Target, a protein identified as Toxin: MGIRWTASAAKHGVDREDALNAILHQIYHVEQFDEPRVDPGTRPDLFIGPARDGLRILEVMAVITPPSDLLIFHVMEARQKILDIAERETEK

Starting antibody Fv, with heavy (H:) and light (L:) chains each numbered sequentially: VH: QVQLVQSGAEVKKPGSSVKVSCKASGYTYPFQTISWVRQAPGQGLEWIGGINLFFGIPNYNAKFQGRVTITVDKSTTTAYMELSSLRSEDTAVYFCARFATLTRRSKMDVWGQGTTVTVSS VL: DIQMTQSPSSLSASVGDRVTITCKASQSIYSFLAWYQQKPGKAPKFLIYAAKKLASGVPDRFSGSGSGTDFTLTISSLQPEDFATYFCQQRASTSLTFGQGTKLEIK

Co-folded model of the target and the binder:
């Protein structure tokens, strides 16, 4: 059981604690959000939630592997296109 | 499908502690948070705190920091809220809730039935 | 903490009236606001999320609007079952704060 991070998760300079805060206090969660980014074909989830300061909204993408592994590969301030997708998923 | 069932009513004296349980059934998604909200007679809703089921990390309203402890037993999928140094002002109905995360699995809030805690001398 | 202030604290209205309740946040919460209805002795009922979207099973006479700091719940034609207390809740930060409530009573 563990939380792992790829090098790409650090690309946009968001602290790991802020990414975890966004997951803990998620506003949106879209399961199997996108095409597989990591072999062997597991679709990633999207989390939208606040950073610790409450001023930034973050997008966090992770692969969830049973029984309880989480691989975070993307973290940045939420882009409008991603927020639009998350909102569309809540309308279904 | 998901249900939250709380422990029964409690009558307590000032200065004592109360521990309320909240058992989740039908629960299959580990990243959700169980939150605690109370409501004094004739009053509004007051968020106490919550705990993420996967991380086991609690978060507290600063008003209750130091008097409240929120824990989870993952083996039984049961959250607990313990409030210490009880005062008459703590008399309230205590709810647990899983707030919607706006996904296919949790588009709707799930609320427990409430647990009445009465603090009297 | 983000403070949520509702107006009015209470109001009296008749069946068929249009009712408007407001909620103000102490800082921007974007559109991350929920509305609840509560009847005595019951848990709150989830009405509206994301400021304007109806929860499942909620009649379309309920609507929400607003973003940033100013939000409104409207009941277009009040029904007997709508007499209750209404709460807003912000969901934009780590602390999930409620407004103080608005009690809607029959005139």
């Amino acid at each position: 059981m563990g939380i792992r991070w790829t090098a790409s998760a650090a690309k946009h300079g968001v602290d790991r604690e802020d990414a975890l805060n966004a997951i803990l206090h998620q506003i949106y969660h879209v399961e199997q959000f996108d095409e597989p980014r990591v072999d062997p074909g597991t679709r990633p989830d999207l989390f939208i939630g606040p950073a610790r300061d409450g001023l930034r909204i973050l997008e966090v993408m992770a692969v969830i592997t049973p029984p309880s592994d989480l691989l975070i590969f993307h973290v940045m301030e939420a882009r409008q296109k991603i927020l639009d997708i998350a909102e569309r998923e809540t309308e279904k | 499908q998901v249900q939250l069932v709380q422990s029964g009513a409690e009558v307590k004296k000032p200065g004592s502690s109360v521990k309320v349980s909240c058992k989740a059934s039908g629960y299959t998604y580990p990243f959700q948070t169980i939150s605690w909200v109370r409501q004094a007679p004739g009053q509004g809703l007051e968020w106490i705190g919550g705990i993420n089921l996967f991380f086991g990390i609690p978060n507290y309203n600063a008003k209750f920091q130091g008097r409240v402890t929120i824990t989870v037993d993952k083996s039984t999928t049961t959250a607990y809220m313990e409030l210490s140094s009880l005062r008459s002002e703590d008399t309230a109905v205590y709810f647990c809730a899983r707030f919607a995360t706006l996904t296919r699995r949790s588009k709707m809030d799930v609320w427990g039935q409430g647990t009445t805690v009465t603090v009297s001398s | 903490d983000i403070q949520m202030t509702q107006s009015p604290s209470s109001l009296s209205a008749s069946v068929g009236d249009r009712v408007t309740i407001t909620c103000k946040a102490s800082q921007s919460i974007y559109s991350f606001l929920a509305w609840y209805q509560q009847k005595p002795g019951k848990a709150p009922k989830f009405l509206i999320y994301a400021a304007k979207k109806l929860a499942s099973g909620v009649p379309d006479r309920f609507s929400g609007s607003g973003s940033g700091t100013d939000f409104t719940l409207t009941i277009s034609s009040l029904q007997p079952e709508d007499f209750a207390t209404y709460f807003c809740q912000q969901r934009a930060s780590t602390s999930l704060t409620f407004g103080q409530g608005t009690k809607l009573e029959i005139k």

All structures and binding effects here are computed rather than measured, and may be mistaken.

Variant 1 is L:Y30D. Its predicted effect on binding, judged against the starting design as template, is a large reduction. L:Tyr30, in CDR-L1, hydrogen-bonds to the backbone of target Leu55 and rests against target Ile57. A short, charged aspartate probably makes a poor cover for this hydrophobic patch, though the variant has no reliable model to confirm it.

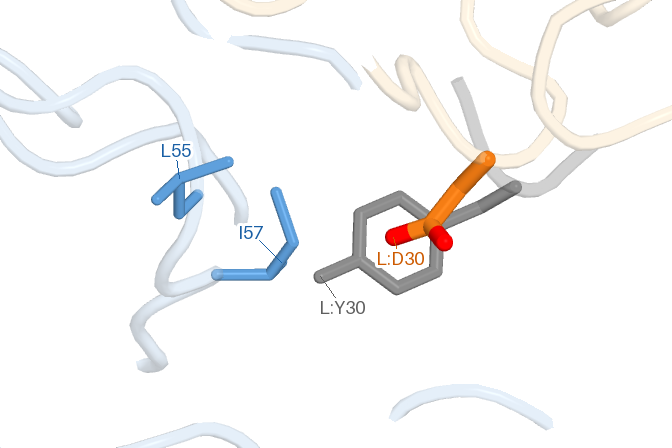
L:Y30D, with the old side chain in gray, the new one in orange, and target Leu55 and Ile57 in blue. Only one of the repeated predictions is pictured each time, with dashes for its possible hydrogen bonds; some don't hold up in repeat predictions, and the text doesn't count them.

Variant 2 is H:T101A + H:R105W + L:F32Y. After these edits, the binder is predicted to hold the target more loosely than the template does. In the template, H:Thr101 touches target Gln26, H:Arg105 forms a salt bridge with target Glu31, and L:Phe32 lies against target Ile27, Tyr28 and Ile57. Tryptophan cannot keep that salt bridge, but the new pose is uncertain and any of the edits could be responsible.

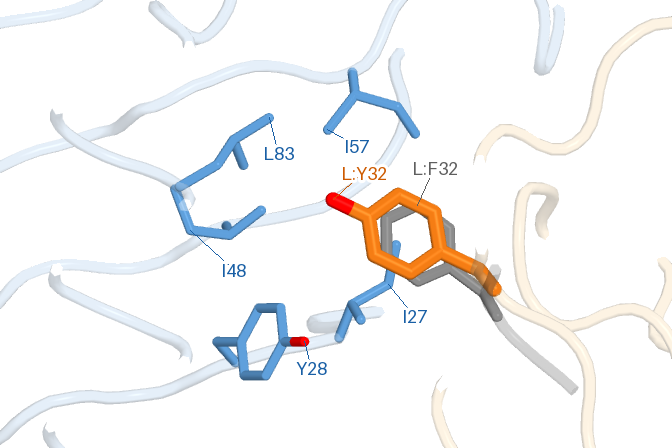
L:F32Y among target Ile27, Tyr28, Ile48, Ile57 and Leu83.

Variant 3, H:Y29T + L:Y30L + L:F32L, is predicted to hinder binding. It removes the ring of H:Tyr29, which leans on and hydrogen-bonds to target His29, along with the CDR-L1 rings that meet target Ile57. Smaller side chains may not cover these surfaces as well, although their placement cannot be modelled with confidence.

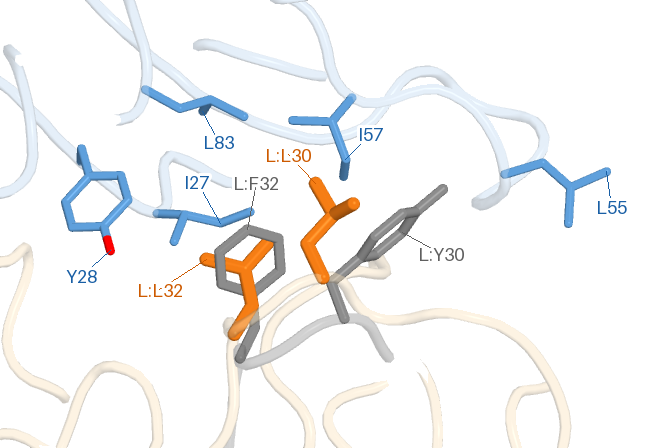
L:Y30L + L:F32L with target Ile27, Tyr28, Leu55 and Ile57.

Variant 4 is H:K107N, and its computed effect against the template is a large reduction in binding. H:Lys107, in CDR-H3, only grazes target Thr90, Glu91 and Lys92, and the variant has no dependable pose. The contacts do not explain so large a loss. One possibility is that the positive charge matters near this glutamate-rich end of the target.

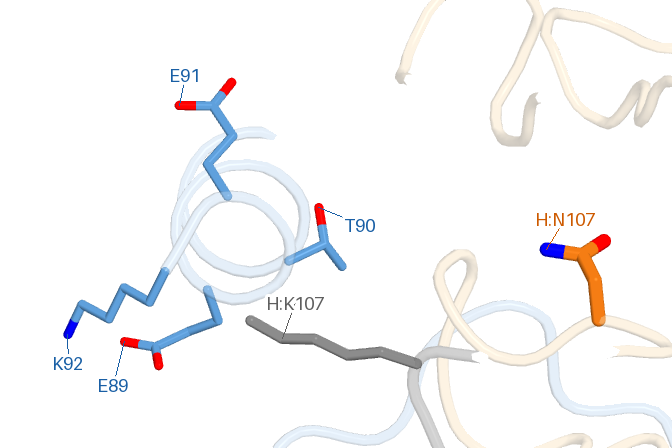
H:K107N, laid onto the template's pose, near target Glu89, Thr90, Glu91 and Lys92.

Variant 5 is H:T33Y, after which the binder is expected to hold on far more loosely than the template. H:Thr33, in CDR-H1, hydrogen-bonds to the backbone of target Leu24. Tyrosine carries its hydroxyl much farther out, on a bulky ring, so it probably cannot fit the same close approach. No trustworthy structure is available to check this.

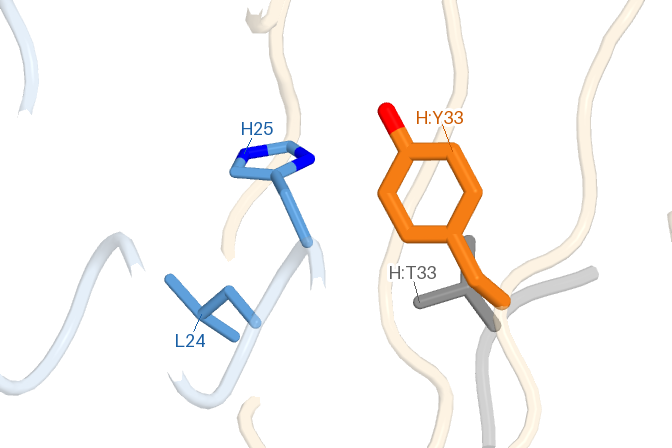
H:T33Y beside target Leu24 and His25.

Variant 6, H:L102I + L:Y30F + L:K53H, is predicted to help binding greatly. H:Ile102 keeps leucine's packing against target Tyr28 and Thr90, and its backbone now hydrogen-bonds to the backbone of target Ile27 and His29. Beta-branched residues favor extended conformations, which may help CDR-H3 pair with this target strand. Next door, H:Thr101 gains contact with target Tyr28, while H:Phe55 loses target Ile23.

L:Phe30 gives up the hydrogen bond to target Leu55 but stays on Ile57. In CDR-L2, L:His53 trades lysine's salt bridges with target Glu87 and Glu91 for a hydrogen bond to Glu87 and packing against both. The strand pairing is a plausible source of the gain, but the edits arrive together and share the credit. This variant becomes the template.

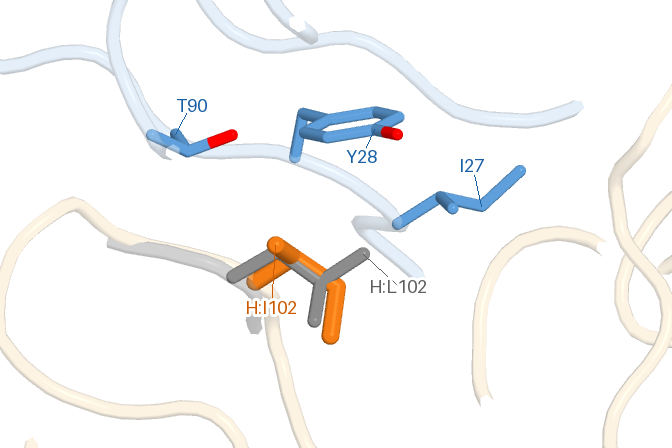
H:L102I with target Ile27, Tyr28 and Thr90.

Variant 7 is L:Q27Y + L:K52R + L:R91V. Judged against the new template, the predicted effect is a large reduction in binding. L:Gln27 hydrogen-bonds to the backbone of target Gly54 and L:Lys52 pairs with target Glu87, whereas neither replacement keeps a stable contact. L:Val91, like the arginine, only brushes target Ile27. Elsewhere, L:Thr94 loses its hydrogen bond to target Asn21. The polar losses may outweigh some new heavy-chain packing.

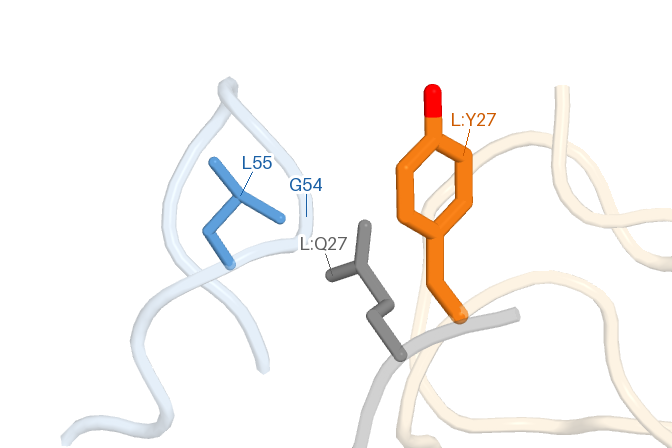
L:Q27Y near target Gly54 and Leu55.

Variant 8 is L:H53R. After this edit, the modelled binder holds the target about as tightly as the template does. Arginine replaces histidine's hydrogen bond to target Glu87 with a salt bridge and still touches Glu91. Either side chain seems to suit this acidic patch, and the template keeps histidine.

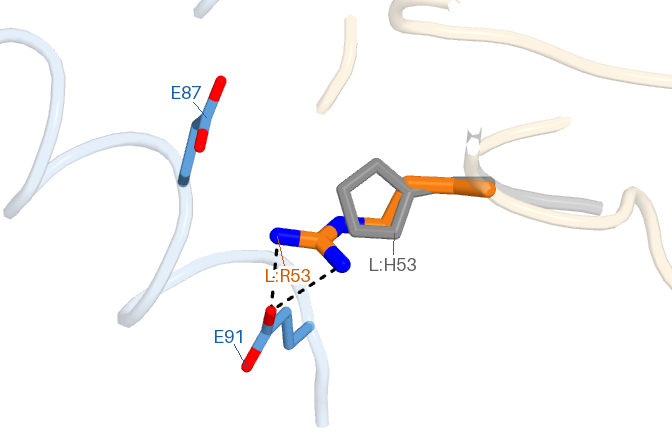
L:H53R with target Glu87 and Glu91.

Variant 9, L:T94S, is predicted to help binding. L:Thr94, in CDR-L3, hydrogen-bonds to target Asn21 and sits against His25. L:Ser94 instead bonds through its backbone to target His25, packs against target Arg52 and hydrogen-bonds with that residue's backbone. Removing a methyl group may let the loop settle closer to the target's own loop.

The changes spread: H:Asn59 gains a hydrogen bond to target His25, and L:Phe30 reaches target Leu55 and Arg56. Some contacts go, including the bond from L:Gln27 to target Gly54. L:T94S is carried forward into the template.

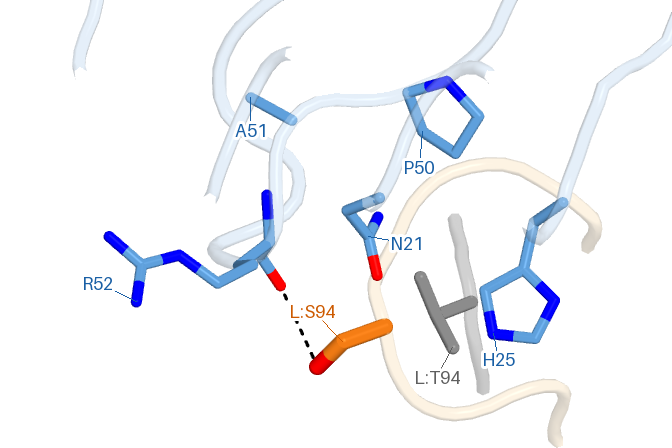
L:T94S among target Asn21, His25, Pro50, Ala51 and Arg52.

Variant 10 is H:A100G + H:S106N + L:H53R, and the computed effect against the template is a large reduction in binding. Neither heavy-chain position engages the target much, before or after. L:Arg53 touches target Glu91 but loses Glu87, and L:Arg91 loses its bond to the backbone of target Gln26. Since L:H53R alone is neutral on the previous template, suspicion falls on the shape of CDR-H3, which glycine could loosen. The cause is not isolated.

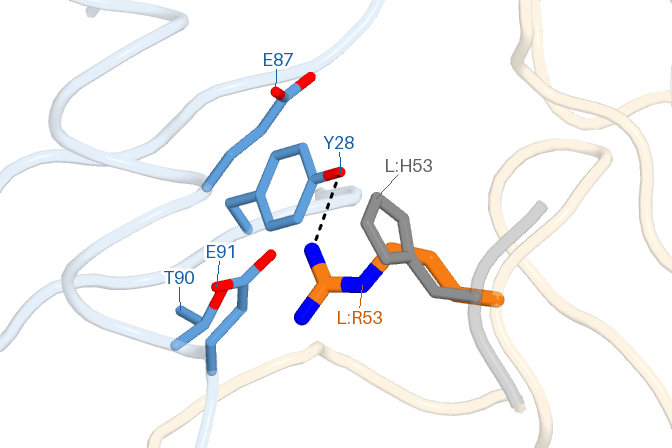
L:H53R with target Tyr28, Glu87, Thr90 and Glu91.

Variant 11 is L:F30Y. With the starting tyrosine restored, the binder is predicted to grip more loosely than the template. The hydrogen bond to the backbone of target Leu55 returns and contact with Ile57 remains, but packing against Leu55 and Arg56 disappears. In this setting, a well-seated ring appears to be worth more than the hydroxyl's bond.

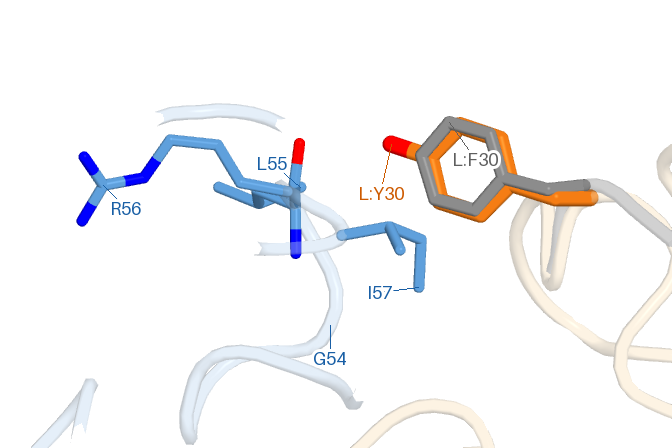
L:F30Y beside target Gly54, Leu55, Arg56 and Ile57.

Variant 12, H:I102T + H:R105Y + L:L96F, is expected to hinder binding severely. H:Thr102 still meets target Tyr28 and Thr90 and bonds to the backbone of His29, but the backbone-to-backbone pairing is gone. Threonine is also beta-branched, so branching alone does not seem to secure it. H:Tyr105 touches target Glu31 without a salt bridge, and neighboring H:Arg104 loses its own to target Glu89. L:Phe96 lies against target His25, as leucine does. The CDR-H3 losses are the likeliest explanation.

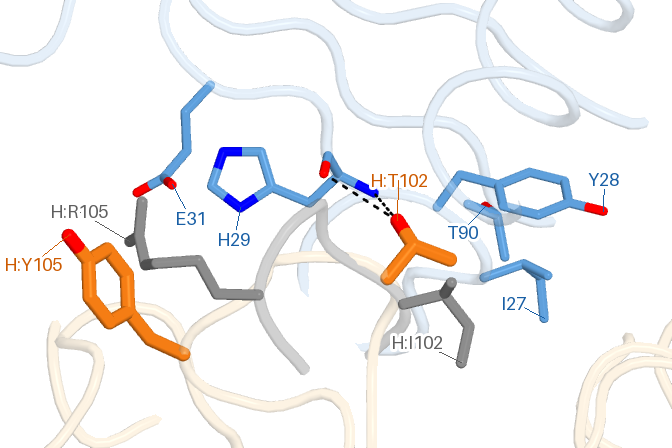
H:I102T + H:R105Y with target Ile27, Tyr28, His29, Glu31 and Thr90.

Variant 13 is H:F54L, and its predicted effect on binding is neutral. At this CDR-H2 position, both phenylalanine and leucine rest against target Ser68, suggesting that the contact needs no aromatic ring. The template is unchanged.

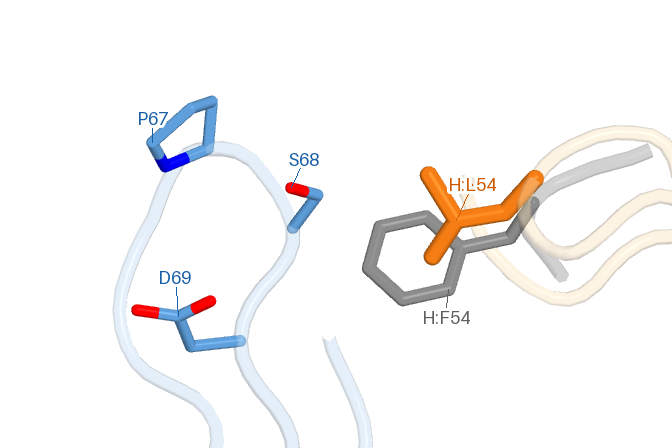
H:F54L near target Pro67, Ser68 and Asp69.

Variant 14 is H:F54M + H:F55Y + H:T101V. After these edits, the modelled binder holds on about as tightly as the template. H:Met54 keeps target Ser68, H:Tyr55 keeps target Ile3 but leaves Leu70, and H:Val101 keeps target Gln26. These positions seem to accept side chains of similar size, although opposing effects could be cancelling. None of the edits is carried forward.

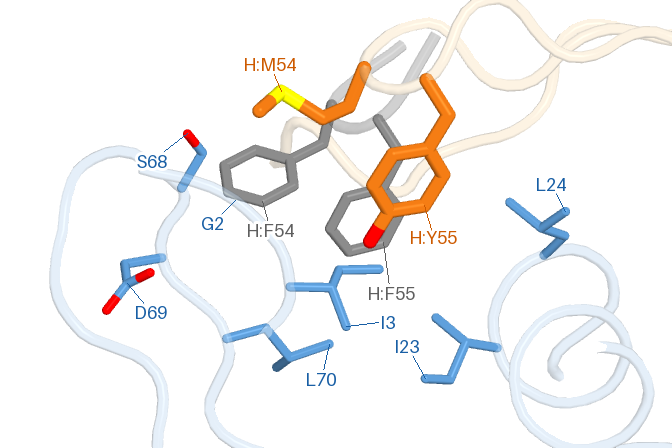
H:F54M + H:F55Y with target Ile3, Ile23, Leu24, Ser68 and Leu70.

Variant 15, H:I57V + H:I102W + L:S93F, is predicted to hinder binding greatly. H:Trp102 lies against target Ile27, Tyr28 and Thr90 but lacks the strand pairing, perhaps because its bulk holds the backbones apart. H:Thr33 also loses its bond to target Leu24. H:Val57 remains marginal to the interface, while L:Phe93 replaces serine's glancing contacts with packing against target Gly54 and Leu55. The added packing apparently does not make up for the losses.

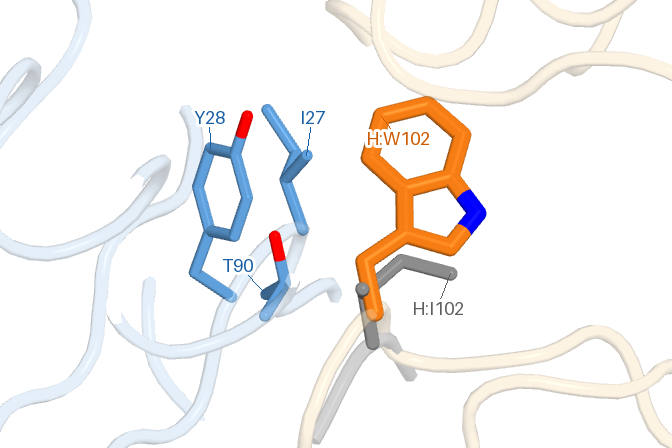
H:I102W with target Ile27, Tyr28 and Thr90.

Variant 16 is H:F55A + H:T101P + L:F32Y. Judged against the template, the computed effect is a reduction in binding. H:Ala55 touches target Leu24 in place of Ile3 and Leu70, and H:Pro101 only skims target Gln26 and Ile27. L:Tyr32 adds target Tyr28 to its contacts, but L:Phe30 slips off target Leu55 and Arg56. Reduced packing is a plausible cause, with no single edit clearly responsible.

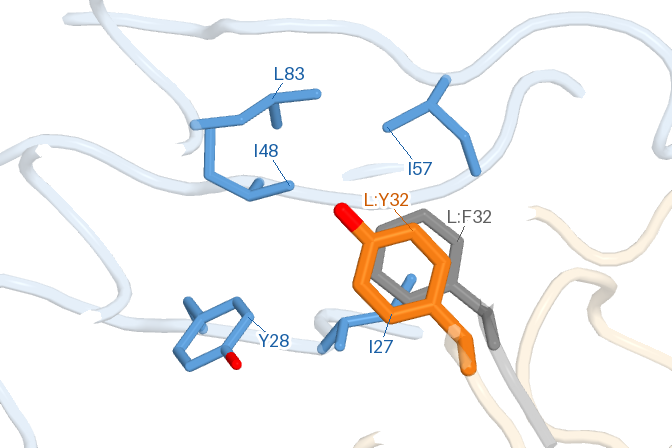
L:F32Y among target Ile27, Tyr28, Ile48, Ile57 and Leu83.

The best design overall is variant 9, which carries H:L102I + L:Y30F + L:K53H + L:T94S. It is predicted to bind far better than the starting design, and its interface is modelled with confidence.

Final sequence: VH: QVQLVQSGAEVKKPGSSVKVSCKASGYTYPFQTISWVRQAPGQGLEWIGGINLFFGIPNYNAKFQGRVTITVDKSTTTAYMELSSLRSEDTAVYFCARFATITRRSKMDVWGQGTTVTVSS VL: DIQMTQSPSSLSASVGDRVTITCKASQSIFSFLAWYQQKPGKAPKFLIYAAKHLASGVPDRFSGSGSGTDFTLTISSLQPEDFATYFCQQRASSSLTFGQGTKLEIK

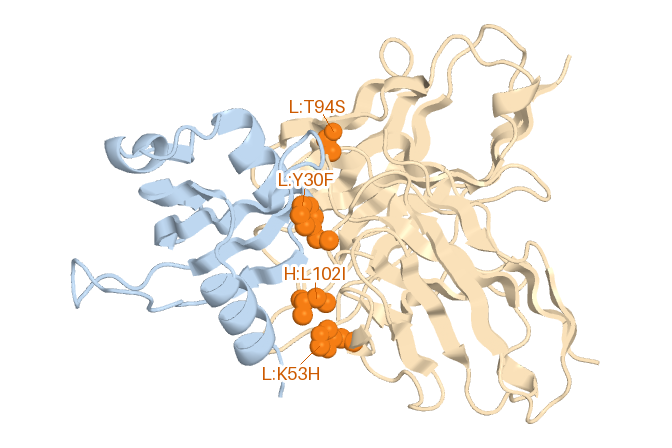
The whole final complex, with the target in pale blue, the binder in pale orange and the side chains that differ from the start as orange spheres.

The predictions favor a binder whose CDR-H3 pairs backbone to backbone with the target strand from Ile27 to His29. Of the residues tried at H:102, only isoleucine shows this pairing, though each replacement comes with other edits. Beside the strand, the target's Ile27, Leu55 and Ile57 suit aromatic cover from L:Phe30 and L:Phe32, with phenylalanine preferred over tyrosine at L:30. A small serine at L:94 suits the site between target His25 and Arg52, and the short H:Thr33 reaches the backbone of target Leu24.

Around this core, H:Tyr29 meets target His29, while H:Phe31 and H:Phe55 cover a hydrophobic surface of target Ile3, Phe47, Ile64 and Leu70. The acidic residues favor positive or hydrogen-bonding partners: H:Arg105 for target Glu31, H:Arg104 for target Glu89, and histidine or possibly arginine at L:53 for target Glu87. H:Lys107 is worth keeping, whereas H:54 tolerates other sizeable hydrophobic side chains.

The predictions argue directly against aspartate at L:30, tyrosine at H:33 and asparagine at H:107. Less directly, the combined edits warn against a bulky or polar residue at H:102, and against trading backbone hydrogen bonds or salt bridges for extra aromatic packing.